Mutating a nanobody against a Micrococcales cysteine methyltransferase

The target was a cysteine methyltransferase from Micrococcales, and the chain used may be a single domain of that protein. The binder was a nanobody (VHH), numbered sequentially along its chain rather than by an antibody scheme.

Target sequence: MGMIDEVRAIVAAIPAGSVATYGEIGRILGISPRQAGRAVSLLDEDVPTWRVVYAHGAPGPCHDGKAGALLKAEGVPFRNSHVDMTKIHANQPNNGGGVSRFPLPR

Starting nanobody: EVQLVESGGGLVQPGGSLRLSCAASDYTFILYMMGWYRQAPGKGREFVAAINIDGFEIYADSVKGRFTISRDNSKNTVYLQMNSLRAEDTAVYYCAAREENSDDDRYWGQGTQVTVSS

Backbone model:
Amino acid sequence: MGMIDEVRAIVAAIPAGSVATYGEIGRILGISPRQAGRAVSLLDEDVPTWRVVYAHGAPGPCHDGKAGALLKAEGVPFRNSHVDMTKIHANQPNNGGGVSRFPLPR
Amino acid sequence: EVQLVESGGGLVQPGGSLRLSCAASDYTFILYMMGWYRQAPGKGREFVAAINIDGFEIYADSVKGRFTISRDNSKNTVYLQMNSLRAEDTAVYYCAAREENSDDDRYWGQGTQVTVSS
Repeated sequence: MGMIDEVRAIVAAIPAGSVATYGEIGRILGISPRQAGRAVSLLDEDVPTWRVVYAHGAPGPCHDGKAGALLKAEGVPFRNSHVDMTKIHANQPNNGGGVSRFPLPR
Repeated sequence: EVQLVESGGGLVQPGGSLRLSCAASDYTFILYMMGWYRQAPGKGREFVAAINIDGFEIYADSVKGRFTISRDNSKNTVYLQMNSLRAEDTAVYYCAAREENSDDDRYWGQGTQVTVSS
């Protein structure tokens, strides 16, 4: 069992309407954002990889450009083609309702 | 190399609780991400839960809401509180430790048996 299982568990835990960044995943696991990105790219389609975004809110490369549409359908706020990361930060704690950010990195 | 010693396994009825412990022999325990994995008969080893050096908790979907991982750095020990146990939780539970910034180098305990049966 490798780091892929931990990355899968983190990504699977991102609720609809929320996002996490590659940097946040990296900080949680003590790996670089590049290592996190590589691990996310290896995950099966049964986990919500479209909820992983770049630091400035750009959707990841999964689903060949459809990640943004999936996020919008889940109610994630956008500014142009990017997730509006400032509105994500205004949400309730993990067990609250509505749009929320995955726990902040240390 | 760190040594990991699990304890707390046993036989329990469905709906019951157990608390697993994993004591580490290494003074640098606070630098490890700690985790629990399990292997049921005839299956591969599967991820259960992990806790990083800052106390961030990660859970597999199958145990979320029923299991709680915690760590006590003063005792070099990680715990797994298992509540609302089900027959499908029956497995050998393994403690694992990984150094931060290590690729896939992981240390394993010998495992402790958990059996959920009426």

The site combined the target's N-terminus, the helix carrying Glu6, Ala9 and Ile10, and the helix end and loop around Ile28, Leu29 and Gly30. It offered hydrophobic side chains, exposed backbone and a few charges. The nanobody met it with all three complementarity-determining regions (CDRs) and with framework residues Tyr37 and Phe47.

Every structure and outcome here was predicted by computer, and none was tested experimentally. Each round made a mutation in the nanobody and compared the result with the reference, the best design up to that point.

Round 1. Ile58Trp, in CDR2, was predicted to destabilize the complex severely. The isoleucine had rested against the target's Ala9, Ile10 and Ile28, whereas the tryptophan variant could not be placed reliably on the target. The indole ring was probably too bulky for this small hydrophobic patch. The starting design remained the reference.

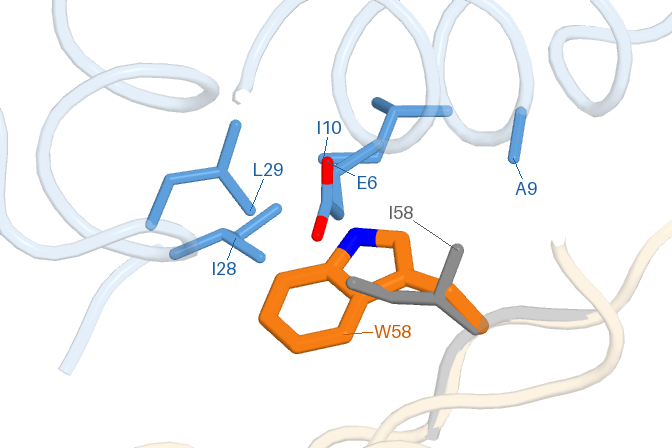
Ile58Trp laid onto the earlier pose near target Glu6, Ala9, Ile10, Ile28 and Leu29, with the old side chain gray, the new one orange and target residues blue. Only one of the repeated predictions is pictured each time, with dashes for its possible hydrogen bonds; some don't hold up in repeat predictions, and the text doesn't count them.

Round 2. With Phe56Arg, also in CDR2, predicted binding was much weaker. The phenyl ring had lain against the target's Ile28, Phe102 and Pro103, and no dependable binding mode emerged with arginine. A flexible, charged side chain presumably made a poor cover for these nonpolar residues. The mutation was discarded.

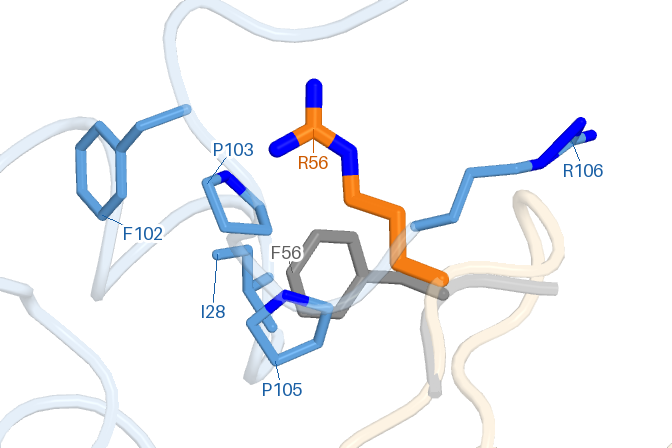
Phe56Arg with target Ile28, Phe102, Pro103, Pro105 and Arg106.

Round 3. Arg106Leu, in CDR3, greatly weakened predicted binding and was dropped. The nanobody's Arg106 had formed a salt bridge with the target's Glu6. Leucine could offer that carboxylate neither a positive charge nor a hydrogen bond, which may explain why the variant's position on the target was uncertain.

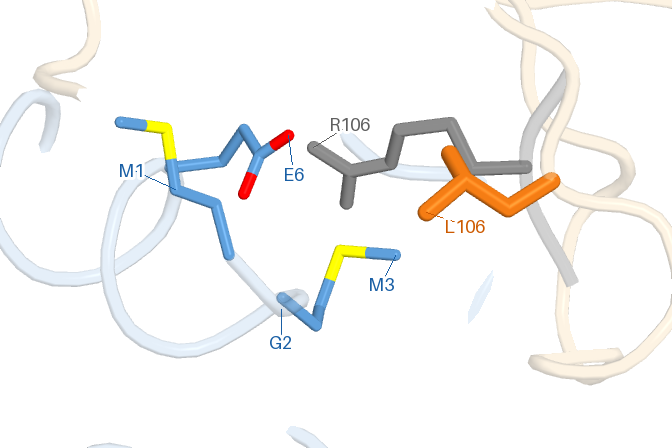
Arg106Leu laid onto the earlier pose beside target Met1, Gly2, Met3 and Glu6.

Round 4. A large predicted loss of stability followed Asn52Val, in CDR2. The asparagine had made a hydrogen bond to the backbone of the target's Ile28, something a valine side chain cannot do. Losing that bond may have helped unsettle the starting arrangement, and no convincing alternative appeared. The reference was unchanged.

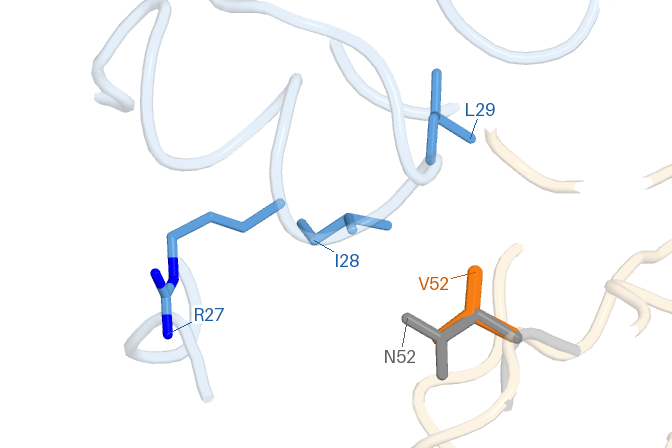
Asn52Val laid onto the earlier pose beside target Arg27, Ile28 and Leu29.

Round 5. Asn52Asp was predicted to destabilize the complex sharply and was set aside. The modelled complex was too uncertain to show new contacts. Aspartate has nearly the shape of asparagine but replaces a hydrogen-bond donor with a negative charge. If the partner on target Ile28 was its carbonyl oxygen, as seems likely at a helix end, a matching shape would not have been enough.

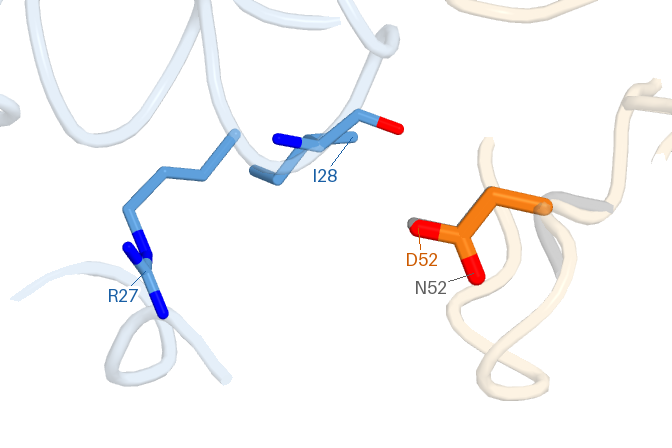
Asn52Asp laid onto the earlier pose beside target Arg27 and Ile28.

Round 6. Asn52Thr left predicted binding about the same. The nanobody, however, adopted a different pose, in which Thr52 only grazed the target's Leu70 and made no bond to Ile28. The tie therefore did not show that threonine could do the asparagine's job. The starting design was retained.

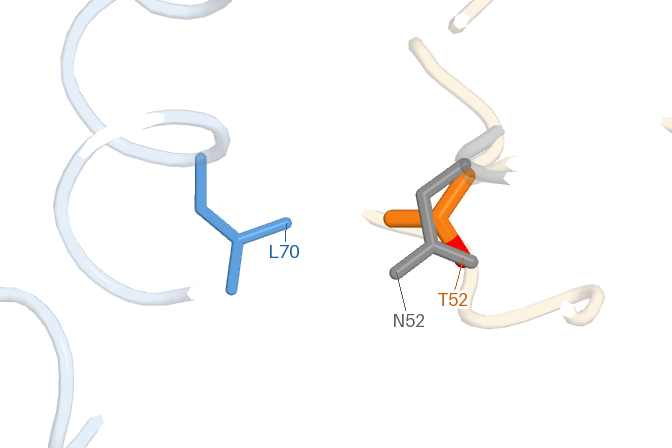
Asn52Thr near target Leu70, with the old binder laid onto the new pose.

Round 7. Predicted binding fell steeply with Arg106Asp, in CDR3, and the mutation was rejected. It removed the salt bridge to the target's Glu6, and the variant had no well-defined pose. Two carboxylates could have repelled each other here, but neutral leucine had also fared badly, so loss of the arginine may have been sufficient.

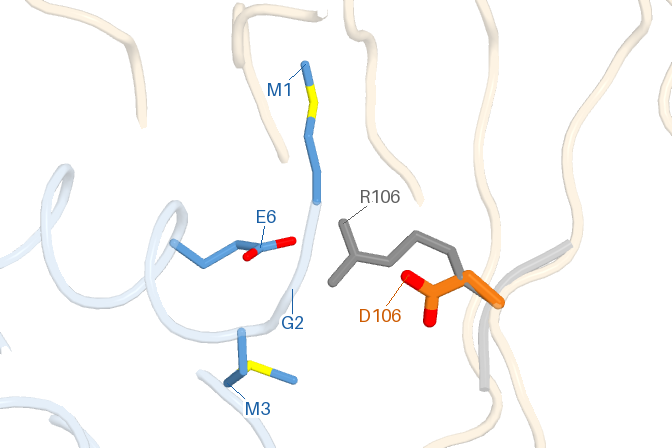
Arg106Asp laid onto the earlier pose beside target Met1, Gly2, Met3 and Glu6.

Round 8. Arg106Val was predicted to make the complex far less stable. Short, nonpolar valine could not pair with the target's Glu6, and again the nanobody could not be positioned with confidence. Together, the replacements at this position suggested that the starting interface relied on a long, positively charged side chain. Arginine was kept.

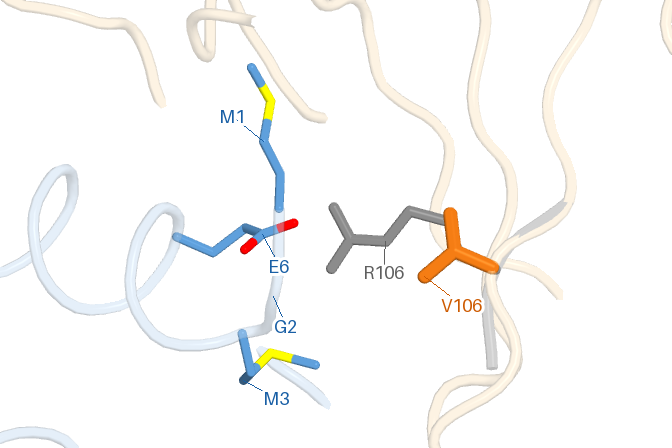
Arg106Val laid onto the earlier pose beside target Met1, Gly2, Met3 and Glu6.

Round 9. For Tyr59Phe, in CDR2, predicted binding was weaker. The tyrosine had made only glancing contact with the target's Ala9, yet removing its hydroxyl left the pose in doubt. The contacts did not account for this result, and the reference stood.

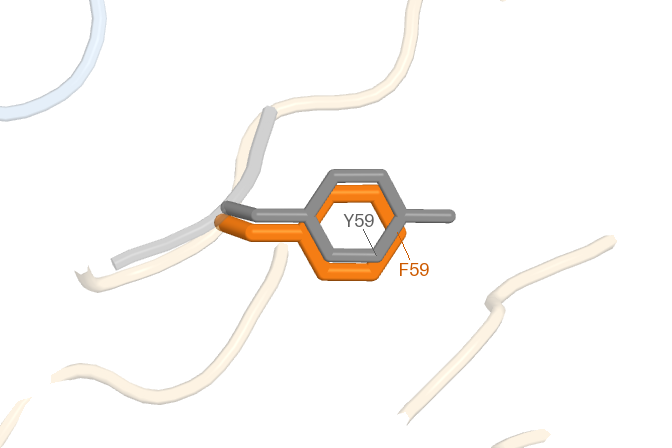
Tyr59Phe, with no target residue close enough to be drawn.

Round 10. Phe56Lys, in CDR2, was predicted to destabilize the complex greatly and was not kept. The aromatic ring that had covered the target's Ile28, Phe102 and Pro103 was gone, and no trustworthy pose was found. The parallel with arginine suggested that this surface favored a ring over a flexible cation.

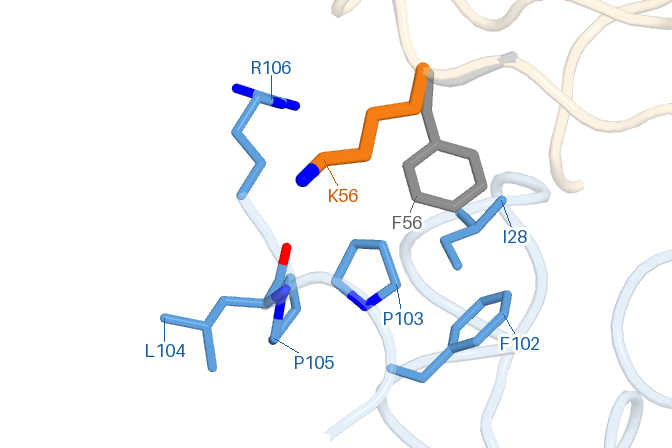
Phe56Lys laid onto the earlier pose near target Ile28, Phe102, Pro103, Leu104, Pro105 and Arg106.

Round 11. Asn52Leu, in CDR2, made no appreciable difference to predicted binding, so the reference stayed. As with threonine, the nanobody sat differently, with Leu52 against the target's Lys66 and Leu70. Every replacement for Asn52 had thus either moved the binder or left its placement uncertain. The hydrogen bond to target Ile28 appeared to help specify the original pose, although other poses could do about as well.

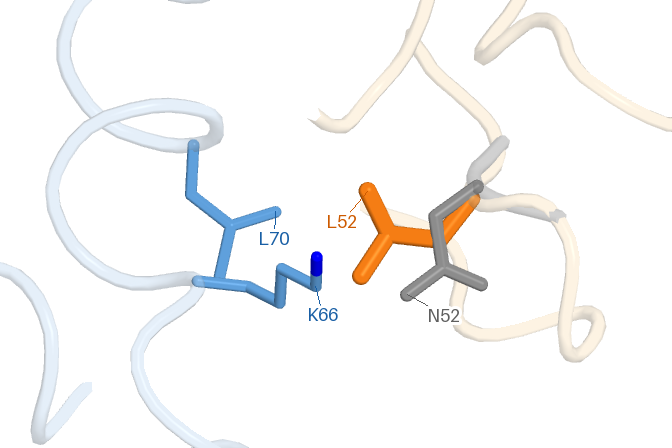
Asn52Leu near target Lys66 and Leu70, with the old binder laid onto the new pose.

Round 12. With Glu100Thr, in CDR3, predicted binding was much stronger. The glutamate had pressed against the target's Gly30, which the threonine merely brushed. The gains lay in CDR1, where Tyr32 now formed a hydrogen bond to the backbone of target Arg27 and settled against Leu29 and Gly30. Meanwhile, the nanobody's Tyr37 lost its hydrogen bond to target Glu6, and its Ile58 lost contact with target Ile28. The smaller, uncharged residue may have made room for Tyr32, so the benefit seemed indirect. This variant became the reference.

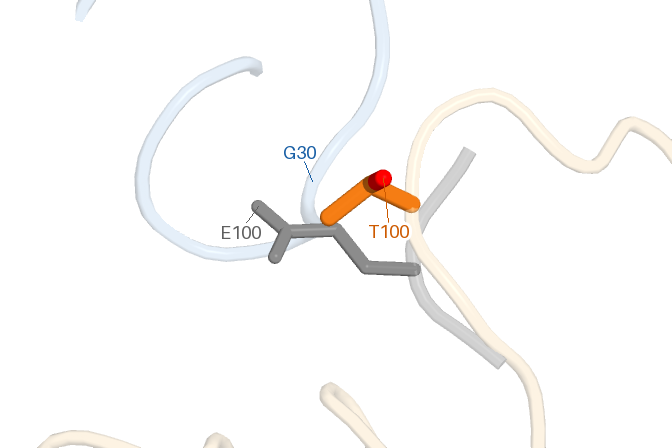
Glu100Thr beside target Gly30.

Round 13. Ile58Met, in CDR2, was predicted to destabilize the new reference substantially and was discarded. Methionine kept the isoleucine's contacts with target Ala9 and Ile10 and also reached Glu6 and Leu29. However, the nanobody's Tyr32 lost its hold on target Arg27, Leu29 and Gly30. Like tryptophan, methionine may have reached too far for this space, and its extra local contacts evidently did not offset the losses elsewhere.

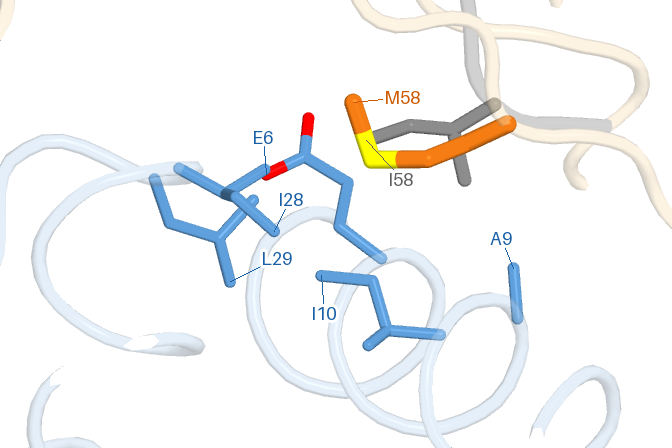
Ile58Met with target Glu6, Ala9, Ile10, Ile28 and Leu29.

Round 14. Asp103Glu, in CDR3, was predicted to stabilize the complex. The aspartate had made a hydrogen bond to the target's Gln35. The glutamate instead formed a salt bridge with target Arg38, lay against Met3 and shared a backbone-to-backbone hydrogen bond with that methionine. One extra methylene group apparently let the same charge reach a complementary partner. The reference became Glu100Thr+Asp103Glu.

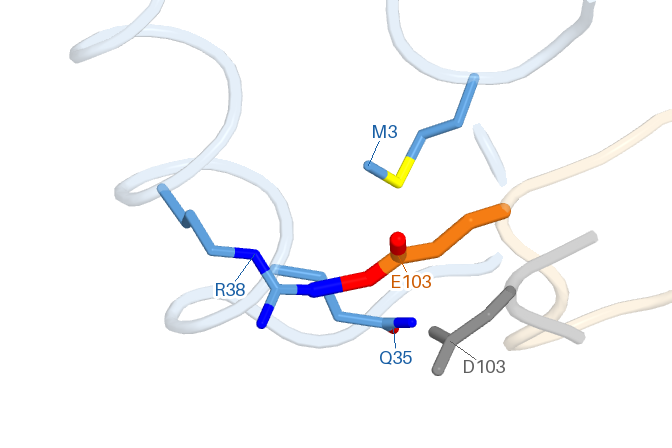
Asp103Glu with target Met3, Gln35 and Arg38.

Round 15. Asp104Arg, in CDR3, made predicted binding far weaker. The aspartate had only skimmed the target's Met1, and the arginine found no lasting partner. The pose shifted, bringing the nanobody's Thr100 and Asn101 against target Gly30 and giving its Arg106 a hydrogen bond to the backbone of target Gly2. As in round 13, Tyr32 lost its contacts with target Arg27, Leu29 and Gly30. The charge reversal may have disturbed the seating of CDR3, and it was not carried forward.

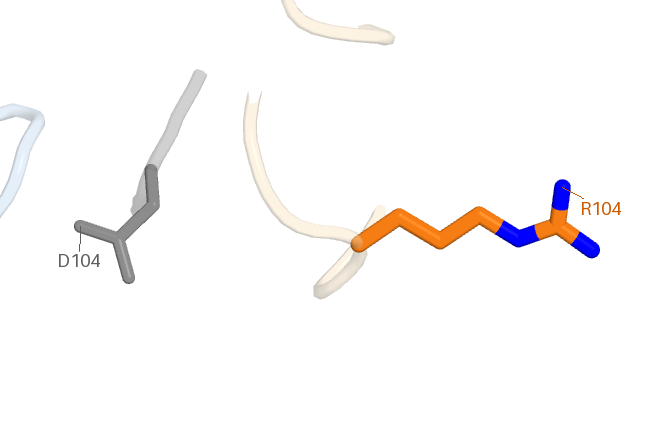
Asp104Arg with the old binder laid onto the new pose, and no target residue close enough to be drawn.

Round 16. Predicted binding was essentially unchanged by Phe56Tyr, in CDR2. In the reference, the phenylalanine contacted the target's Ile28 and Leu104, while the tyrosine retained only the contact with Ile28. Preserving the ring probably explained the tolerance, in contrast to arginine and lysine in the starting design. The hydroxyl brought no evident advantage, so phenylalanine stayed.

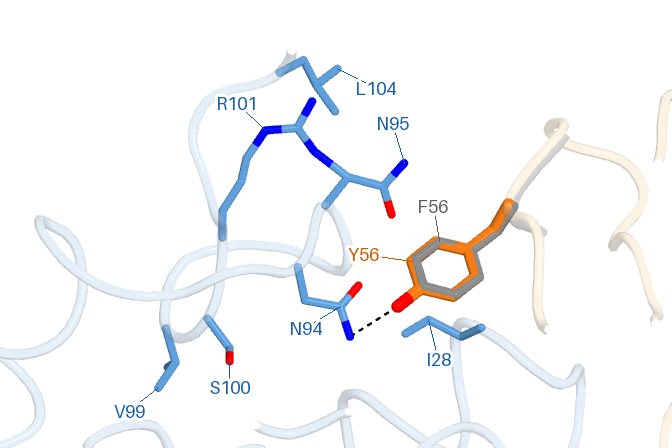
Phe56Tyr with target Ile28, Asn94, Asn95, Val99, Ser100, Arg101 and Leu104.

The best design overall was Glu100Thr+Asp103Glu. Its predicted binding was much stronger than that of the starting nanobody, and its interface was modelled with confidence.

Final nanobody: EVQLVESGGGLVQPGGSLRLSCAASDYTFILYMMGWYRQAPGKGREFVAAINIDGFEIYADSVKGRFTISRDNSKNTVYLQMNSLRAEDTAVYYCAARETNSEDDRYWGQGTQVTVSS

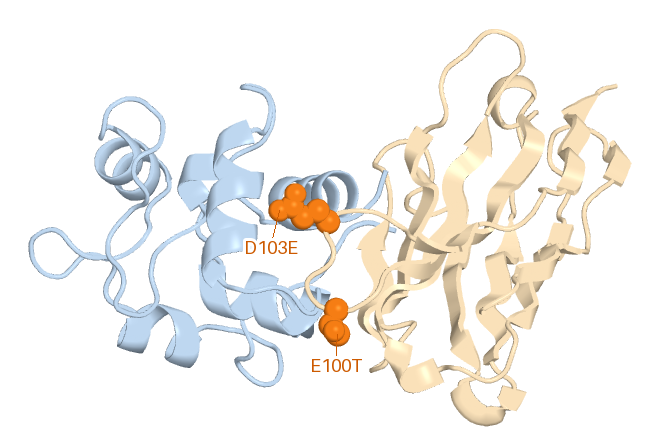
The whole final complex, with the target pale blue, the binder pale orange and the side chains that differ from the start as orange spheres.

For this target, the predictions favored a binder with compact hydrophobic contacts and well-placed polar ones. Binder position 58 suited isoleucine against target Ala9 and Ile10, and position 56 suited an aromatic ring against target Ile28. Asn52 was the only residue tried at its position that held the original pose, through its bond to the target backbone. Tyr32 engaged target Arg27 to Gly30 once position 100 held the smaller threonine, and both variants that lost this grip were predicted to bind far more weakly. Position 103 favored an acid long enough to reach target Arg38. Arg106 was preferred in the starting design, although in the final model the salt bridge to target Glu6 came from binder Arg98. That residue, along with the binder's Met33, Tyr37, Phe47, Asn101 and Asp105, contributed to the interface but was never varied.

The predictions argued against longer or bulkier residues at binder position 58, positive charges at 56, arginine at 104, nonpolar or acidic residues at 106, and removing the hydroxyl of Tyr59. They also favored judging each mutation by the whole interface, since new contacts at one position could come at the cost of more valuable ones elsewhere.